Substitutions in a minibinder against a DUF2267 domain-containing protein

The target is a DUF2267 domain-containing protein from Actinomycetes, and the sequence used may be a single domain of it.

Target sequence: MRQTHPPDFEHAIHSANIWLKAVCEALGTEDRHLAHRVLRTWLHTLRDRVTVDVAAHFAAQLPELLRGAYYDGWNPSTVPVKYDREAYVNRFVQEAKVSAEDVPRIVPAVTAVVRAHVSPGQLESALEQLPHDIRTLLLQPTTA

Its site combines a helical surface, including Phe9, Ile13, His36 and the stretch from Glu64 to Tyr71, with loops bearing Arg2, Asp72, Trp74 and Asn75. The starting binder, 63 residues long, meets it mainly through its third helix.

Starting design: SPYMTSEDARRLVRRLRREGKSDEEILDILYELGERNRYYAIAYDEVLYQVWRKYGYFDFFRR

The two are predicted to dock like this:
């Protein structure tokens, strides 16, 4: 039997921290717990709105710890969950503990981080299954 | 079977925890099973993330 930790656990931590630092920078904060809550919520809302096969295909782009965060609580028998834009925003408010007025700034900032860290076109392919008003929110230009 | 569900993998994890297996033992079991079945590989990722959150490994690099 192998040692007490799986191989590459320190590499998994490092890879997750690269993404979380990028989210912190995109949000203008040093609060890594906020960055984690925001990223987790972003991942969960995508995971739950797409089909099982699209969700799994996208997951392959994630480093191990963030893939675990993405899959935590996933119920593939219920997806796609057909939430609308209002429910999407409310999920961010509740799960990420952010104000609703900040969601239009936060969500596209996280989208930009995710796009920069996955293979070209992978994010766009996953987003094809989202309703237009939600996809527009995710892809709003970050003009700062 | 190809019809193994995420629920079945989570049930295995719960059983292993009730048997007193350590997180490391559970991860080793899931890693091996996950080589042949996506839902065990998913459960491996879930447990790894849960260990990370549970023991504060999230703050490992704050030193």
């Amino acid at each position: 039997m192998r040692q007490t930790h799986p191989p590459d656990f320190e590499h998994a931590i490092h890879s997750a921290n690269i993404w979380l630092k990028a989210v912190c920078e995109a949000l203008g904060t040093e609060d890594r717990h906020l960055a984690h809550r925001v990223l987790r919520t972003w991942l969960h809302t995508l995971r739950d709105r797409v089909t099982v096969d699209v969700a799994a295909h996208f997951a392959a782009q994630l480093p191990e710890l963030l893939r675990g965060a993405y899959y935590d609580g996933w119920n593939p028998s219920t997806v796609p969950v057909k939430y609308d834009r209002e429910a999407y925003v409310n999920r961010f408010v509740q799960e990420a503990k952010v104000s609703a007025e900040d969601v239009p700034r936060i969500v596209p900032a996280v989208t930009a981080v995710v796009r920069a860290h996955v293979s070209p076109g992978q994010l766009e392919s996953a987003l094809e299954q989202l309703p237009h008003d939600i996809r527009t929110l995710l892809l709003q230009p970050t003009t700062a | 079977s190809p019809y193994m569900t995420s629920e079945d993998a989570r049930r295995l994890v719960r059983r292993l925890r009730r048997e007193g297996k350590s997180d490391e033992e559970i991860l080793d079991i899931l890693y091996e099973l996950g080589e042949r079945n996506r839902y065990y590989a998913i459960a491996y990722d879930e447990v790894l993330y849960q260990v990370w959150r549970k023991y504060g490994y999230f703050d490992f690099f704050r030193r």

Every structure and binding effect described here is computed, and none is measured. Each variant is compared with the template, the best design up to that point. Substitutions are always in the binder.

Variant 1. Asp45→Gly has a negative predicted effect. Asp45 forms a salt bridge with target Arg67, though it also lies near the like charge of target Glu64. Glycine only grazes target Gly68. Losing the salt bridge probably contributes, as may glycine's tendency to loosen a helix.

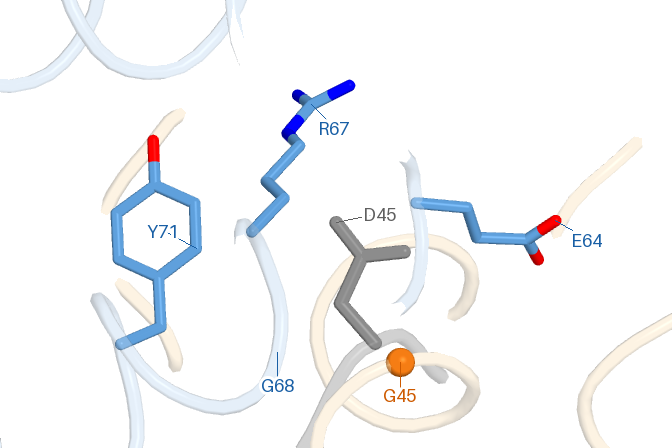
Asp45→Gly near target Glu64, Arg67 and Gly68, with the old side chain in gray, the new residue in orange and target residues in blue. In every panel, a dashed line is a polar contact in that particular model; some don't hold up in repeat predictions, and the text doesn't count them.

Variant 2. For Ile42→Trp + Asp45→Asn + Phe58→Asp, the predicted effect is positive. Ile42 rests against target Tyr71 and Trp74; the larger tryptophan also reaches Ala56 and Pro76 and hydrogen-bonds to Tyr71. Asn45 stays against target Arg67, giving up both the salt bridge and the like-charge pairing with Glu64. Asp58 loses the phenylalanine's contacts with target Leu20, Arg32, His33 and His36. The credit cannot be divided, and all three enter the template.

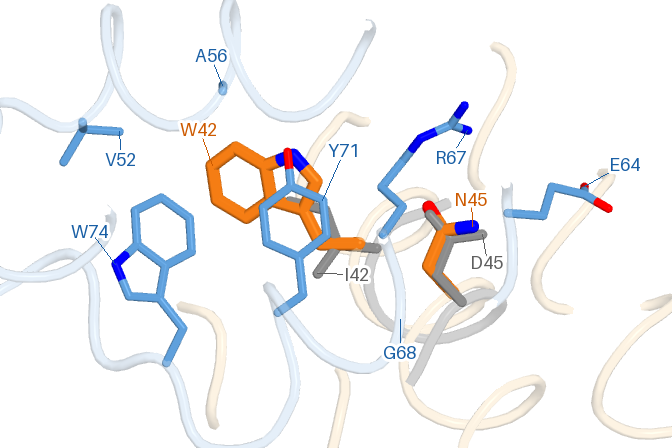
Ile42→Trp and Asp45→Asn, with target Ala56, Glu64, Arg67, Tyr71 and Trp74.

Variant 3. The predicted effect of Arg10→Ala is negative. From the binder's first helix, Arg10 hydrogen-bonds to the backbone of target Trp74, which alanine's methyl group cannot do. Binder Glu46 also loses its bond to the backbone of target Gly73, suggesting a looser hold on this loop.

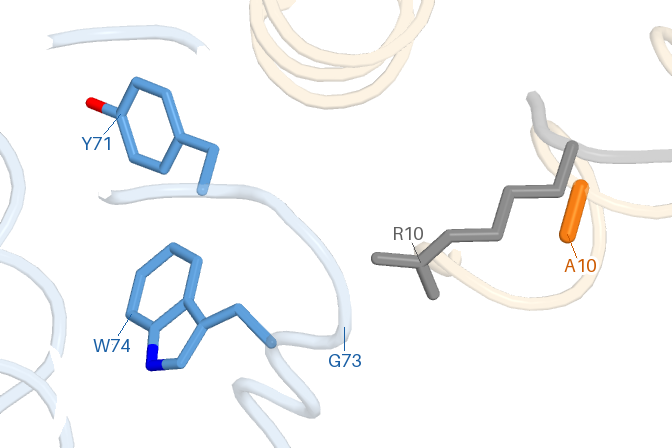
Arg10→Ala beside target Tyr71, Gly73 and Trp74.

Variant 4. Glu25→Gly + Tyr44→Lys + Trp52→Gln has a strongly negative predicted effect, and the binder's placement becomes uncertain. In the template, Glu25 has no lasting target contact, Tyr44 skims target Pro7 and Glu64, and Trp52 covers target Ile13, His36 and Leu65. Glutamine seems a poor match for that largely nonpolar patch, but any of the three substitutions could be responsible.

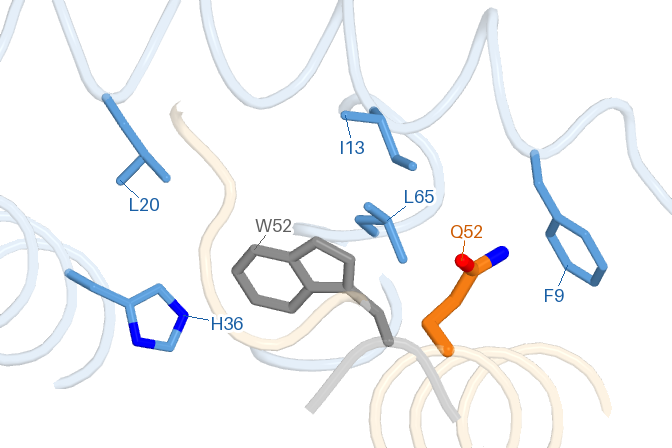
Trp52→Gln among target Phe9, Ile13, His36 and Leu65.

Variant 5. With Arg10→Gln, the predicted effect is strongly negative. Glutamine can donate hydrogen bonds, but it is shorter and uncharged, and the bond to target Trp74 again disappears. The contacts do not explain why it fares worse than alanine.

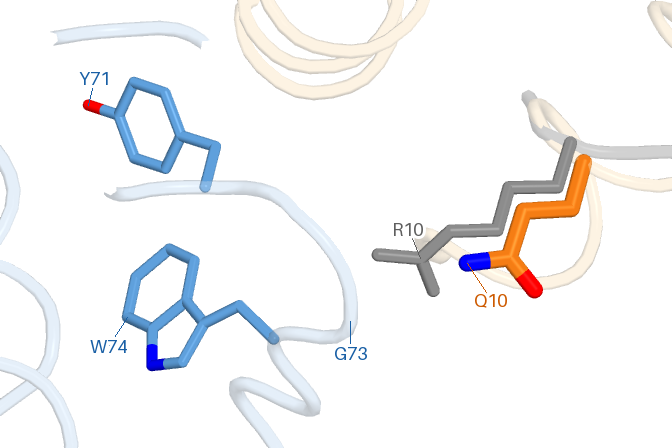
Arg10→Gln beside target Tyr71, Gly73 and Trp74.

Variant 6. Trp42→Arg gives a large negative predicted effect, leaving no reliable model of the complex. Trp42 lies among target Ala56, Tyr71, Trp74 and Pro76. Both isoleucine and tryptophan sit there, so this pocket appears to need nonpolar bulk and to accommodate a charged group poorly.

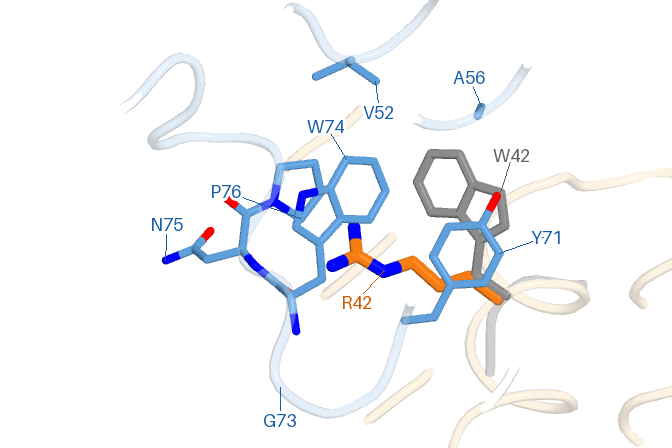
Trp42→Arg, overlaid on the earlier design's pose, with target Ala56, Tyr71, Trp74 and Pro76.

Variant 7. The predicted effect of Asn45→Phe is positive. Asparagine touches only target Arg67, whereas the phenyl ring spans Arg67 and Glu64, probably covering the aliphatic parts of both side chains. Elsewhere, binder Ser1 gains contact with target Pro76, and binder Tyr3 with target Val52 and Ala56. Binder Arg10 loses its bond to target Trp74, so that bond alone may not explain variants 3 and 5. Phe45 joins the template.

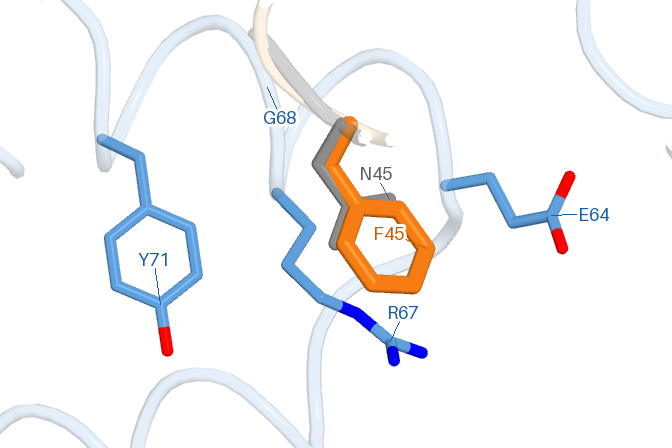
Asn45→Phe next to target Glu64, Arg67, Gly68 and Tyr71.

Variant 8. For Glu46→Lys + Tyr49→Ile + Val51→Ile, the predicted effect is strongly negative. Glu46 hydrogen-bonds to the backbone of target Asp72, while Lys46 finds no stable partner despite its complementary charge. Tyr49 hydrogen-bonds to target His36 and Arg40 and lies over Gly68, Ala69 and Asp72; isoleucine retains only Gly68 and Asp72. Position 51 loses a marginal contact with target Phe9, and the binder shifts. Losing the tyrosine is a plausible cause, though it is not isolated here.

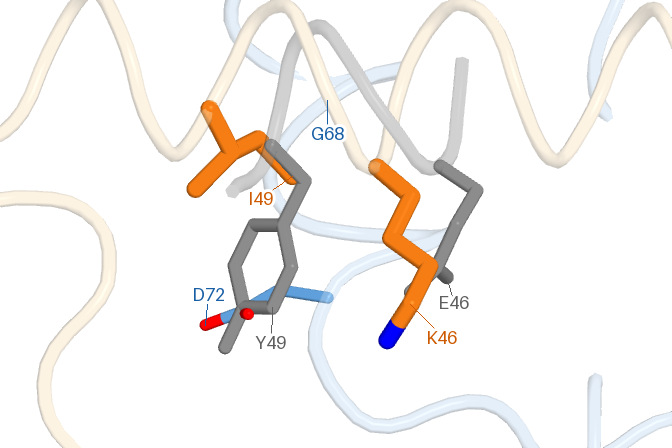
Tyr49→Ile and Glu46→Lys with target Gly68 and Asp72, the old binder overlaid on the new pose.

Variant 9. Ser6→Ala + Trp42→Ile + Tyr57→Glu is about neutral in predicted effect. Ala6 trades serine's hydrogen bonds to the backbone of target Gly73 and Trp74 for contact with Pro76. Ile42 touches target Tyr71 and Trp74, as tryptophan does in this template. Glu57 keeps the tyrosine's hydrogen bond to target His33 but loses His36. These positions seem to allow some latitude, although gains and losses may cancel. The template is unchanged.

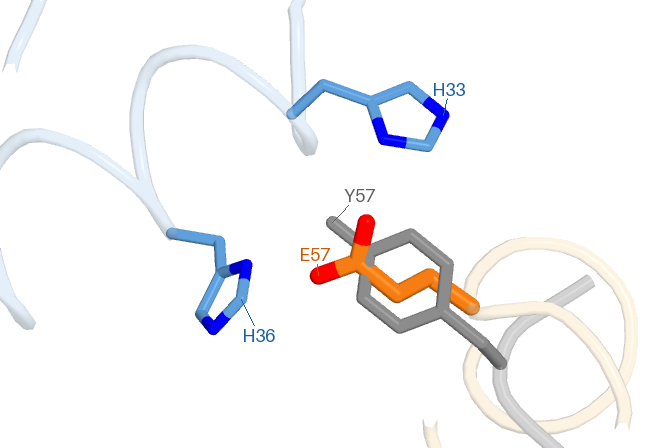
Tyr57→Glu facing target His33 and His36.

Variant 10. Tyr44→Asn has a strongly negative predicted effect, and the binder no longer settles into a dependable position. Tyr44 only brushes target Pro6, Pro7 and Glu64, too little to explain the loss. Its ring may help support the binder's own fold.

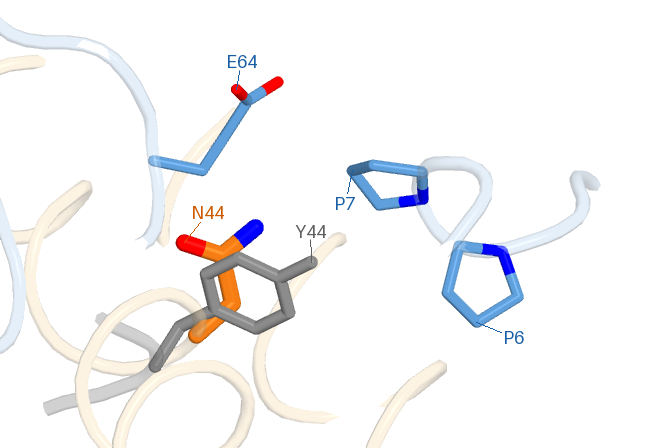
Tyr44→Asn near target Pro6, Pro7 and Glu64.

Variant 11. The predicted effect of Tyr44→Lys is also negative and large. Lysine could in principle pair with target Glu64, but it makes no lasting contact. The salt bridge from binder Arg38 to target Asp53 and the hydrogen bond from binder Gln50 to target Asp72 both disappear, suggesting that Tyr44 matters beyond its immediate neighbors. This substitution alone might account for much of the loss in variant 4.

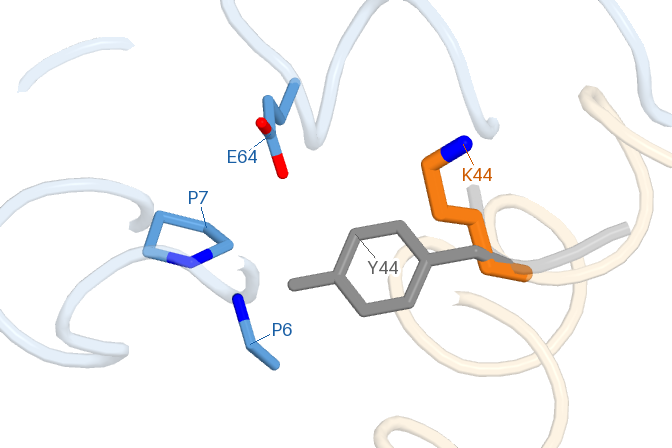
Tyr44→Lys near target Pro6, Pro7 and Glu64.

Variant 12. With Tyr49→Val, the predicted effect is strongly negative. Valine holds none of the tyrosine's contacts with target His36, Arg40, Gly68, Ala69 or Asp72, and the binder moves. Consistent with variant 8, a short branched side chain apparently cannot replace a ring that lies flat over small residues while its hydroxyl reaches polar partners.

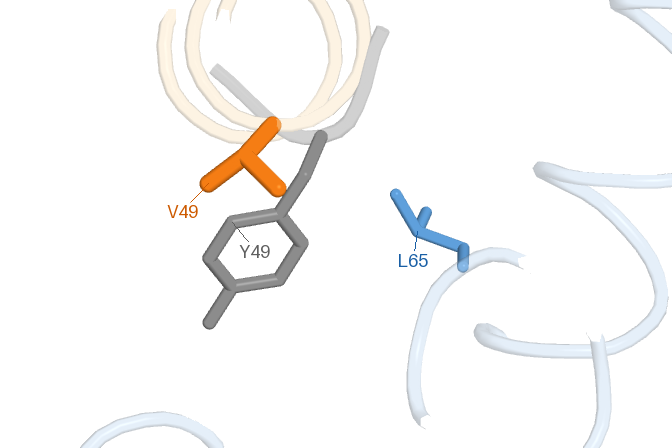
Tyr49→Val with target Leu65, the old binder overlaid on the new pose.

Variant 13. Leu27→Phe + Phe60→Tyr + Phe61→Ile produces a large negative predicted effect, with no trustworthy placement of the binder. In the template, Leu27 touches target Pro6, Phe60 lies against target Asn17, Leu20 and Arg32, and Phe61 against target Arg32 and His33. The substitutions look conservative, so shape may matter at these positions, but their effects cannot be separated.

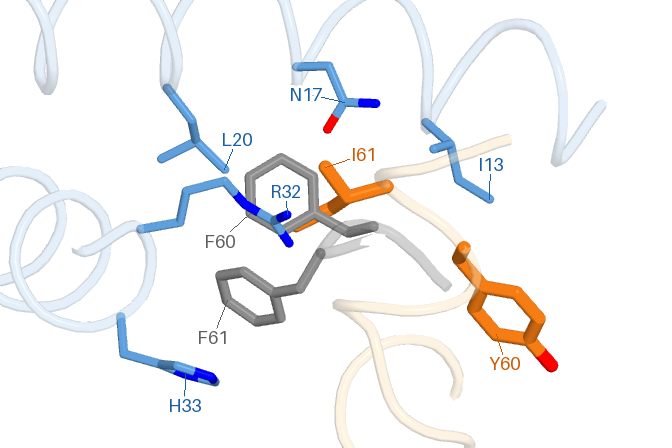
Phe60→Tyr and Phe61→Ile, with target Asn17, Leu20, Arg32 and His33.

Variant 14. For Ser1→Leu + Glu32→Thr + Tyr44→Phe, the predicted effect is strongly negative. Phe44 keeps a ring and rests on target Pro7, but lacks the hydroxyl. Position 32 has no stable target contact before or after. Leu1 loses serine's contact with target Pro76, and binder Tyr3 leaves target Ala56 and Trp74. The displaced N-terminus or the missing hydroxyl could each contribute.

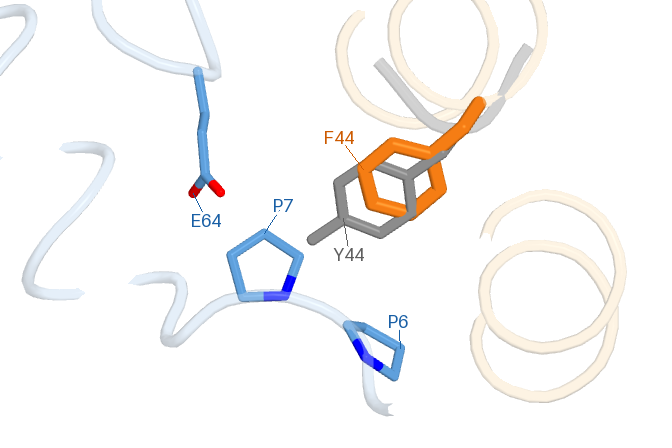
Tyr44→Phe near target Pro6, Pro7 and Glu64.

Variant 15. Glu32→Pro + Glu46→Leu + Phe60→Ile has a strongly negative predicted effect. Ile60 touches target Ile13 in place of Asn17, Leu20 and Arg32. Leu46 loses the hydrogen bond to target Asp72 and only grazes that residue and Gly68. Pro32 makes no lasting target contact, but proline may distort the binder's second helix. No single cause can be assigned.

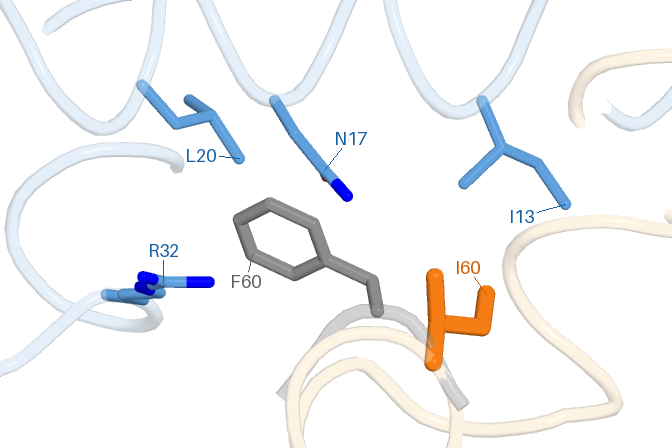
Phe60→Ile among target Ile13, Asn17, Leu20 and Arg32.

Variant 16. The predicted effect of Met4→Phe + Phe45→Tyr + Glu46→Ala is negative. Position 4 remains in glancing contact with target Pro76. Tyr45 hydrogen-bonds to target Arg67 and touches Tyr71 instead of Glu64, while Ala46 exchanges target Asp72 for Tyr71. Binder Ser1 loses target Pro76 and binder Tyr3 loses target Ala56 and Trp74, which may offset the new contacts.

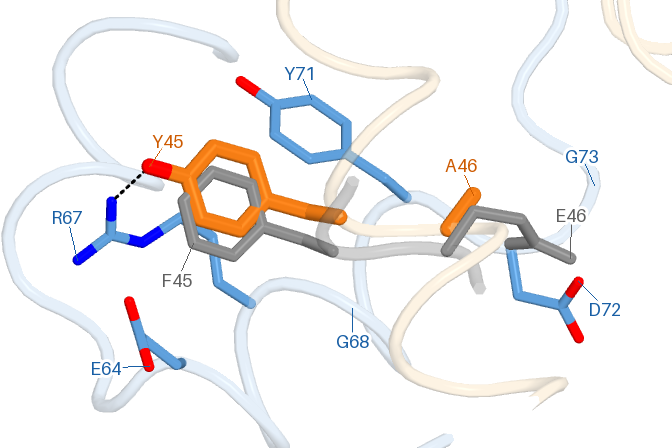
Phe45→Tyr and Glu46→Ala, with target Glu64, Arg67, Tyr71 and Asp72.

Variant 17. Glu46→Ala has a positive predicted effect. Glutamate hydrogen-bonds to the backbone of target Asp72 but brings its charge close to that acidic side chain. Alanine removes the likely repulsion, suits a helix and fits against target Tyr71. Binder Tyr3 and Ser6 gain hydrogen bonds to target Asp53 and Asn75, respectively. The loss in variant 16 therefore points to Phe4, Tyr45 or both. Ala46 is kept.

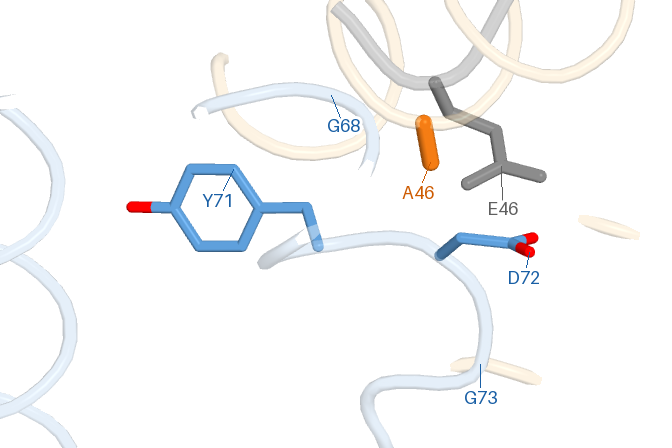
Glu46→Ala beside target Gly68, Tyr71, Asp72 and Gly73.

Variant 17 is the best design overall. It carries Ile42→Trp + Asp45→Phe + Glu46→Ala + Phe58→Asp, and its predicted binding is far better than the starting design's, with a confidently modelled interface.

Final design: SPYMTSEDARRLVRRLRREGKSDEEILDILYELGERNRYYAWAYFAVLYQVWRKYGYDDFFRR

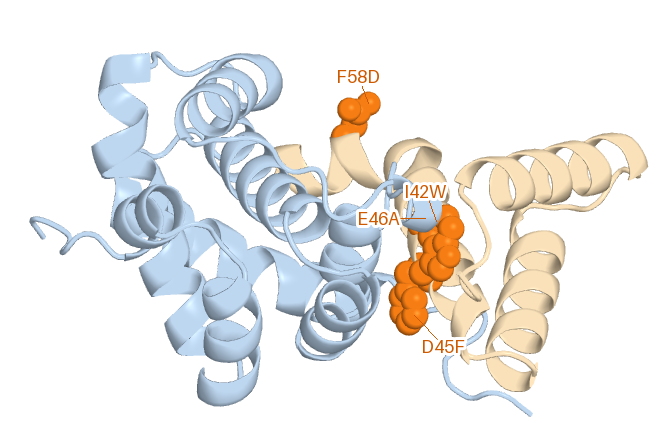
The final complex, with the target in pale blue, the binder in pale orange and side chains that differ from the start as orange spheres.

The predictions favor a binder whose third helix presents aromatic side chains to this target. Binder position 42 needs nonpolar bulk against target Tyr71 and Trp74: tryptophan, or possibly isoleucine. Position 45 does best with phenylalanine across target Glu64 and Arg67, and position 46 with a small, uncharged alanine against target Tyr71. Tyrosine is favored at 49, reaching from target Gly68 to His36, and at 44, where it hydrogen-bonds to target Glu64 in the final model. Arg10 outperforms both replacements tried. Binder Trp52 covers target Phe9, Ile13 and Leu65, and binder Phe60 and Phe61 extend the interface to target Leu20, Arg32 and His33; retaining them is prudent, although they are only changed in combination.

The predictions argue against arginine at binder position 42, asparagine or lysine at 44, glycine at 45, an acid at 46 beside target Asp72, and short branched side chains at 49.